Client: My target is a death domain-containing protein from Amphimedon queenslandica, possibly just one domain of it: MESHLDSRPSLAELMREVCLTAEWHHIGVMLDLDPDKLNAIHHSTTSVSDKTSDMYKLWLDSKPQATRRQLVEVLESMDLNRKALDYKKYLKGKITSFA

My starting nanobody is: QVQLQESGGGLVQPGGSLRLSCAASGSFKVPFRMGWYRQAPGKQREQVATISYIQNTNYADSVKGRFTISRDNAKNTVYLQMNSLKPEDTAVYYCNARYSDGSPSMGESWGQGTQVTVSS

Modelled complex:
């Protein structure tokens, strides 16, 4: 689990395992993303799912040192503890898998 | 509203060190960025150092290598370790915090400032 937490997530993993609704903008701010780019995503005509995807893409593209741990800590800072726990459980299952 | 309380300023000789602290309280909002700014008499306020919640730092060129910003997220406290101080570092140092209110608008708070004086 520790090595997976300090590794970079994929976009597909994030969209599958860390589903966001109203929280995507605040999470983007806590991940230190460019506020002008976050505002552009916010004002787009796309769905919340597409906005979440665009925020995750911005994170992964603009932060070469992005880690799963950063997202877990941001979720916990926003009192989104169920989401953080569920993601950590997914990552723990990934460590014990031989697939 | 985030409340900011600075400490650690004072008078120090050139080449000396000081450590500034600033604690954020009074709000349920966690600042996404905290930092230090300074203003010398007759000059505009300038950014000294900032640090994000995920520990990304930025420094003014004039302080790189001498100052270190750090952040304790559990205490919502930011620190500025100032080494190799020079007379030109003399200023009032202000703590700053920025936070999201759950919409695209953002809040900002400033401390009252702490005086740093570097002189013989």
């Amino acid at each position: 689990m520790e090595s997976h937490l300090d590794s970079r997530p994929s976009l597909a993993e994030l969209m599958r395992e860390v589903c966001l609704t109203a929280e995507w903008h605040h999470i983007g701010v806590m991940l230190d993303l460019d506020p002008d780019k976050l505002n552009a995503i916010h004002h787009s005509t796309t769905s919340v799912s597409d906005k979440t995807s665009d925020m995750y893409k911005l994170w992964l593209d603009s932060k070469p040192q992005a880690t799963r741990r950063q997202l877990v800590e941001v979720l916990e800072s926003m009192d989104l503890n169920r989401k953080a726990l569920d993601y950590k459980k997914y990552l723990k299952g990934k460590i014990t898998s031989f697939a | 509203q985030v409340q900011l309380q600075e400490s650690g300023g004072g008078l120090v000789q050139p080449g000396g060190s000081l450590r500034l602290s600033c604690a954020a309280s009074g709000s349920f909002k966690v600042p996404f960025r905290m930092g230090w700014y300074r203003q010398a008499p007759g000059k505009q306020r300038e950014q000294v150092a900032t640090i994000s919640y995920i520990q990304n730092t930025n420094y003014a060129d004039s302080v790189k290598g001498r100052f270190t910003i750090s952040r304790d997220n559990a205490k919502n406290t930011v620190y500025l370790q100032m080494n190799s101080l020079k007379p030109e570092d003399t200023a009032v140092y202000y703590c700053n915090a920025r936070y999201s209110d759950g919409s695209p608008s953002m809040g900002e708070s400033w401390g009252q400032g702490t005086q740093v004086t570097v002189s013989s």

Where does it sit?

Consultant: On a mostly helical patch that includes target H26, V29, M30, L31, Q70, E73, V74 and S77, with the acidic D32 in a loop alongside. All three of the binder's CDR loops reach this site. Numbering runs sequentially along each chain, not by an antibody scheme. The structures and all effects on binding are a prediction model's presumably sensible guesses, not measurements.

Client: What does R33Y in CDR1 do in the opening round?

Consultant: It makes the design far less likely to bind, by the model. Binder R33 forms a salt bridge with target D32, and with tyrosine the nanobody cannot be placed reliably. Losing the positive charge opposite that acid is a plausible cause.

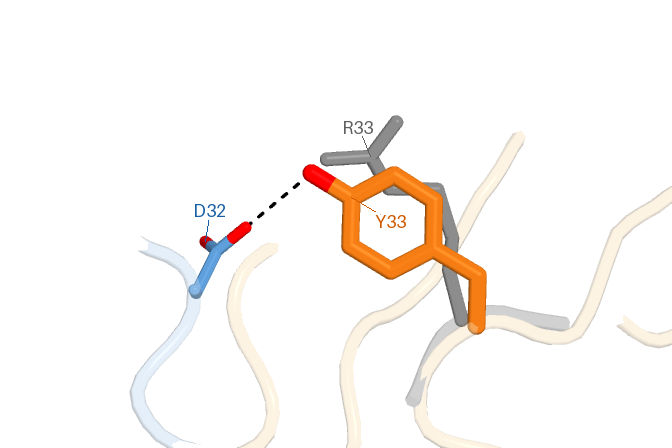
R33Y beside target D32, with the old side chain gray, the new one orange and the target's residues blue. Each close-up shows one of several predicted models, with close polar atoms joined by dashes; the text counts only contacts that most of the models share.

Client: And N56Y, in CDR2?

Consultant: The predicted chance of binding is about the same. Binder N56 hydrogen-bonds to target D32, whereas tyrosine rests against D32 and K63, perhaps an even trade. The starting design remains the current lead.

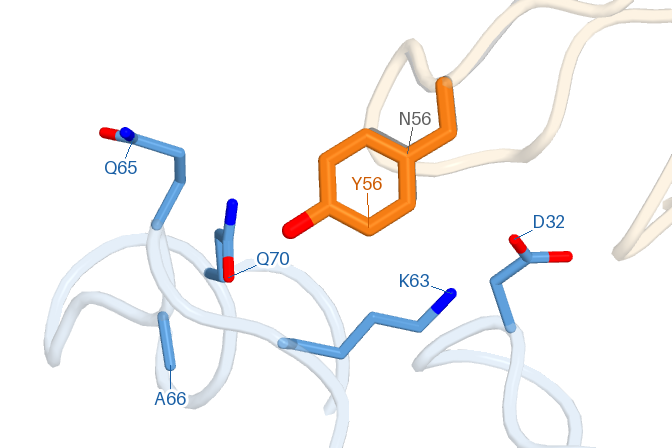
N56Y with nearby target residues, including D32, K63 and Q70.

Client: What about R33H?

Consultant: The model rates that less likely to bind. The salt bridge to target D32 becomes a hydrogen bond. Histidine is shorter than arginine and mostly neutral, so it probably complements the acid less well.

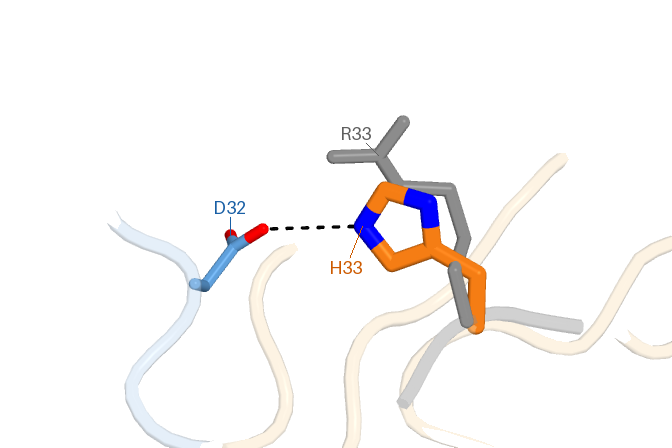
R33H next to target D32.

Client: How does Y53W in CDR2 fare?

Consultant: Binding becomes far less likely, by the model. Binder Y53 lies against target M30, E73, V74 and S77 and hydrogen-bonds to the E73 backbone. Tryptophan keeps only M30 and S77, and binder I54 loses touch with target Q70. The larger ring may fit poorly and displace its neighbour.

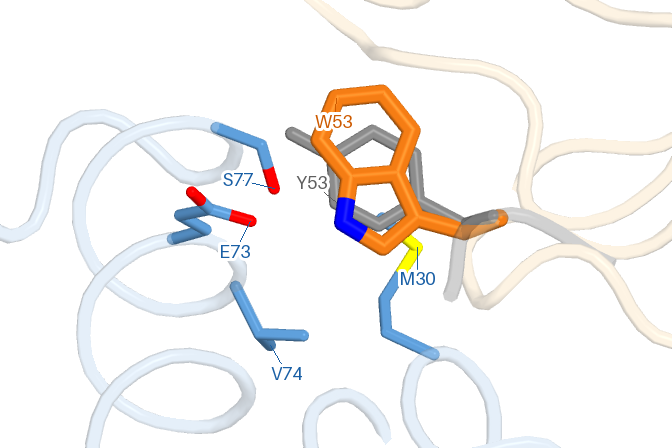
Y53W among target M30, E73, V74 and S77.

Client: And the adjacent swap, I54N?

Consultant: That design is predicted to be much less likely to bind. Binder I54 sits against target L31, D32 and Q70, while asparagine yields no trustworthy arrangement of the complex. The side chains are similar in size, which suggests that polarity is the trouble.

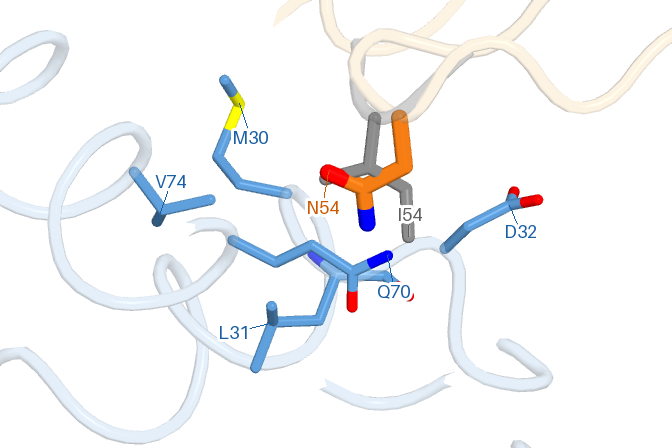
I54N with surrounding target residues, including L31, D32 and Q70.

Client: What happens with S52N, in the same loop?

Consultant: The modelled likelihood of binding falls sharply. Binder S52 tucks against target D32, and with asparagine the docking is too uncertain to read contacts from. There may be little room for a larger side chain.

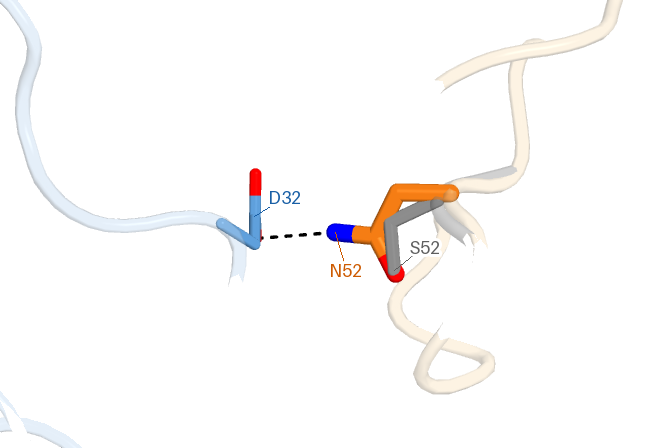
S52N beside target D32.

Client: How about I54V?

Consultant: This one is more likely to bind, by the model, and becomes the current lead. Valine keeps the contacts with target L31 and Q70 but drops the one with D32. It is still branched and hydrophobic, and being a carbon smaller may ease crowding near the acid.

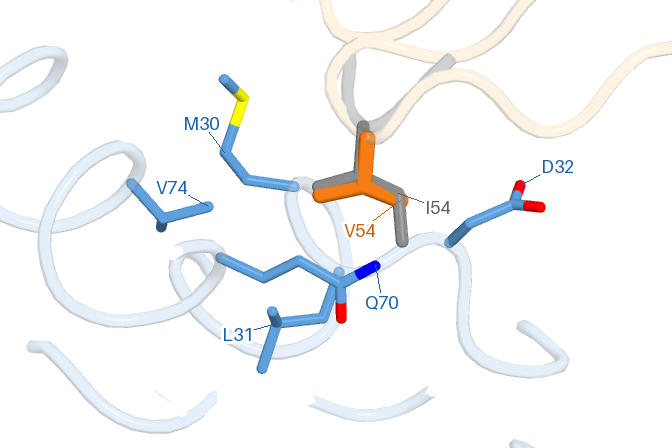
I54V with surrounding target residues, including L31, D32 and Q70.

Client: With V54 in place, what does Y53F do?

Consultant: It raises the predicted likelihood of binding, so the current lead now carries both swaps. Phenylalanine still meets target M30, E73, V74 and S77, without the hydrogen bond to the E73 backbone. The ring seems to be what matters, and the hydroxyl may cost more to strip of water than its bond repays.

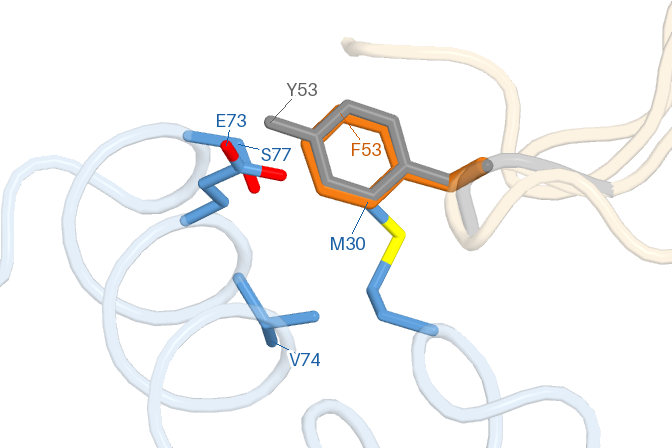
Y53F among target M30, E73, V74 and S77.

Client: And F53G?

Consultant: Far less likely to bind than the current lead, the model says. Glycine removes the ring that spans target M30, E73, V74 and S77, and no dependable placement emerges. It probably leaves a gap and may also loosen the loop.

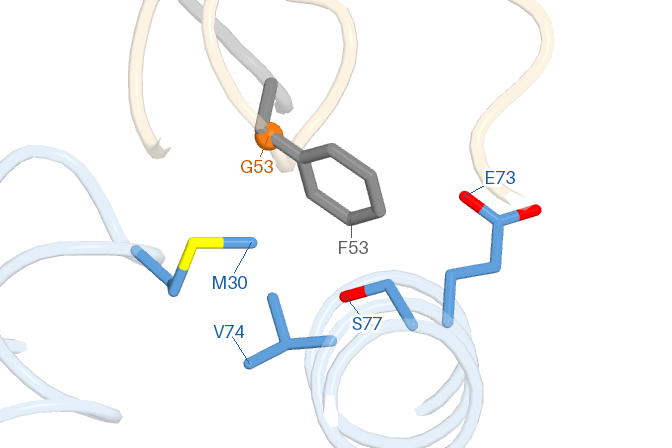
F53G among target M30, E73, V74 and S77.

Client: Back in CDR1, what comes of F32T?

Consultant: The prediction shifts to less likely to bind. Threonine touches target V29 and M30 just as binder F32 does, so the contacts alone don't explain it. A broad ring may cover those hydrophobic side chains more fully.

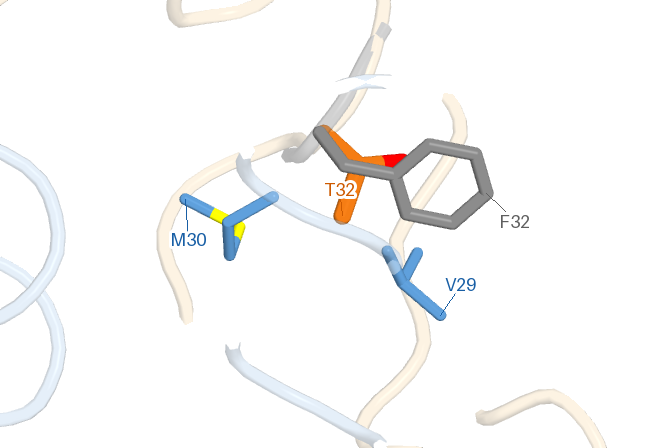
F32T beside target V29 and M30.

Client: What does the round with F53H show?

Consultant: A design much less likely to bind, by the model. Histidine keeps target M30, V74 and S77 and adds a hydrogen bond to S77, but loses E73. A smaller, polar ring apparently suits this largely nonpolar spot poorly, even with the new bond.

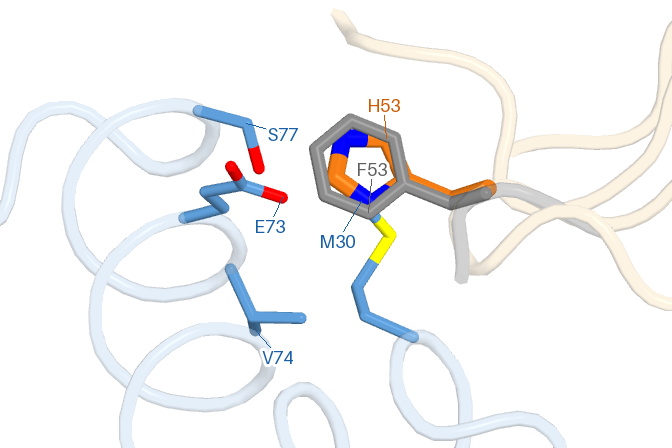
F53H among target M30, E73, V74 and S77.

Client: And S52L?

Consultant: Binding is computed to be far less likely. Leucine contacts target D32 as serine does, but binder N56 loses its hydrogen bond to that acid. The added bulk probably disturbs the fit around D32.

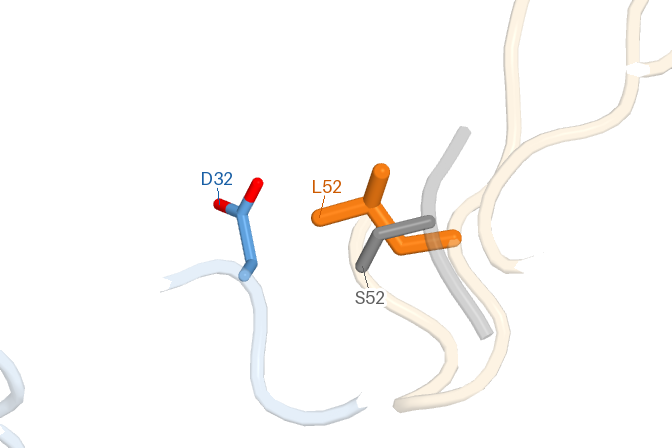
S52L beside target D32.

Client: Over in CDR3, what about S100W?

Consultant: The model finds it more likely to bind, and W100 joins F53 and V54 in the current lead. Binder S100 reaches only target H26, while tryptophan extends across H25, H26 and V29. Its large ring plausibly covers helix surface that serine leaves exposed.

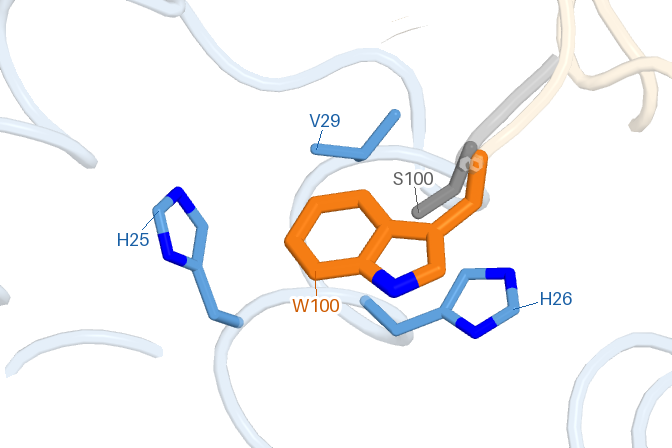
S100W alongside target H25, H26 and V29.

Client: How does S52K compare with that design?

Consultant: It comes out far less likely to bind in the prediction. Lysine keeps the contact with target D32 and even adds a salt bridge, yet binder V54 parts from target Q70. As with asparagine and leucine, size seems to be the problem, and a matching charge does not make up for it.

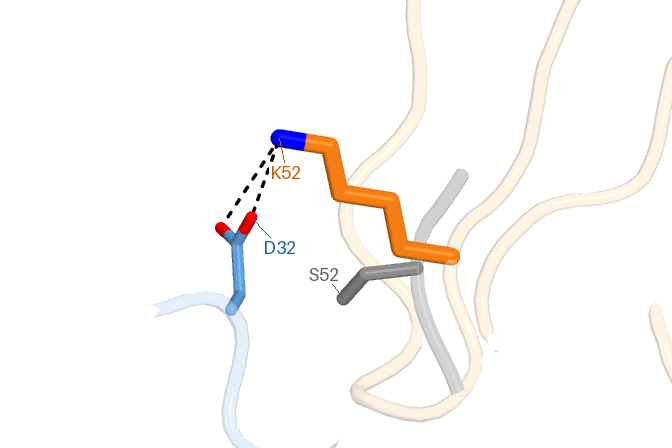
S52K beside target D32.

Client: What about F53S?

Consultant: The modelled chance of binding drops steeply. Serine touches target M30 and hydrogen-bonds to its backbone, but gives up the ring's contacts with E73, V74 and S77. It appears too small to span the site.

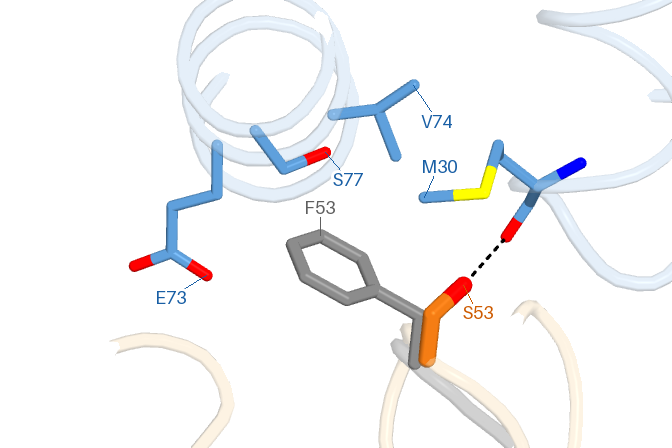
F53S among target M30, E73, V74 and S77.

Client: And N56Y again, now on the current lead?

Consultant: About as likely to bind as before, by the model, so N56 stays. Tyrosine exchanges the hydrogen bond to target D32 for contact with D32 and K63, this time with a hydrogen bond to Q70 too. Gains and losses again seem to cancel.

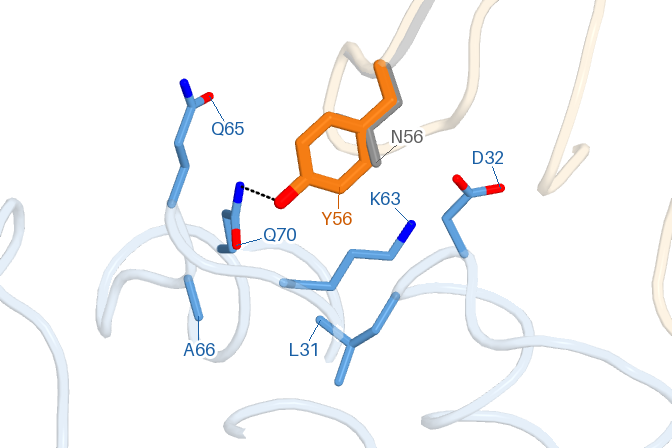
N56Y with nearby target residues, including D32, K63 and Q70.

Client: Which design comes out best overall?

Consultant: The one carrying Y53F, I54V and S100W. It is far more likely to bind than the start, by the model, and its interface is predicted with confidence. Its sequence is: QVQLQESGGGLVQPGGSLRLSCAASGSFKVPFRMGWYRQAPGKQREQVATISFVQNTNYADSVKGRFTISRDNAKNTVYLQMNSLKPEDTAVYYCNARYWDGSPSMGESWGQGTQVTVSS

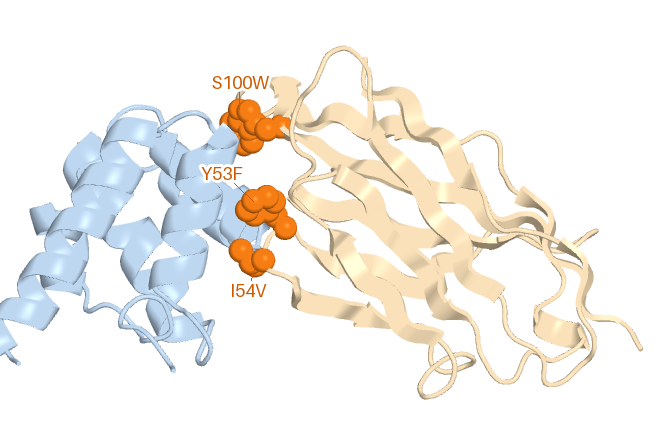
The whole final complex, with the target pale blue, the binder pale orange and the side chains changed by Y53F, I54V and S100W as orange spheres.

Client: So what does this target want from a binder?

Consultant: The predictions favor nonpolar cover on the helices. That means phenylalanine at binder 53 against target M30, E73, V74 and S77, a compact valine at 54 against target L31 and Q70, phenylalanine at 32 over target V29 and M30, and tryptophan at 100 across target H25, H26 and V29. Binder V30 and M106 also touch this surface, though no swap tests them.

Around target D32, they favor a positive arginine at binder 33 and a small serine at 52, while 56 accepts asparagine or tyrosine. They argue against removing the charge at 33, enlarging 52, putting small polar residues at 32 or 54, and making 53 much smaller, bulkier or more polar. At this site, a new hydrogen bond or salt bridge is not expected to make up for a poorer fit.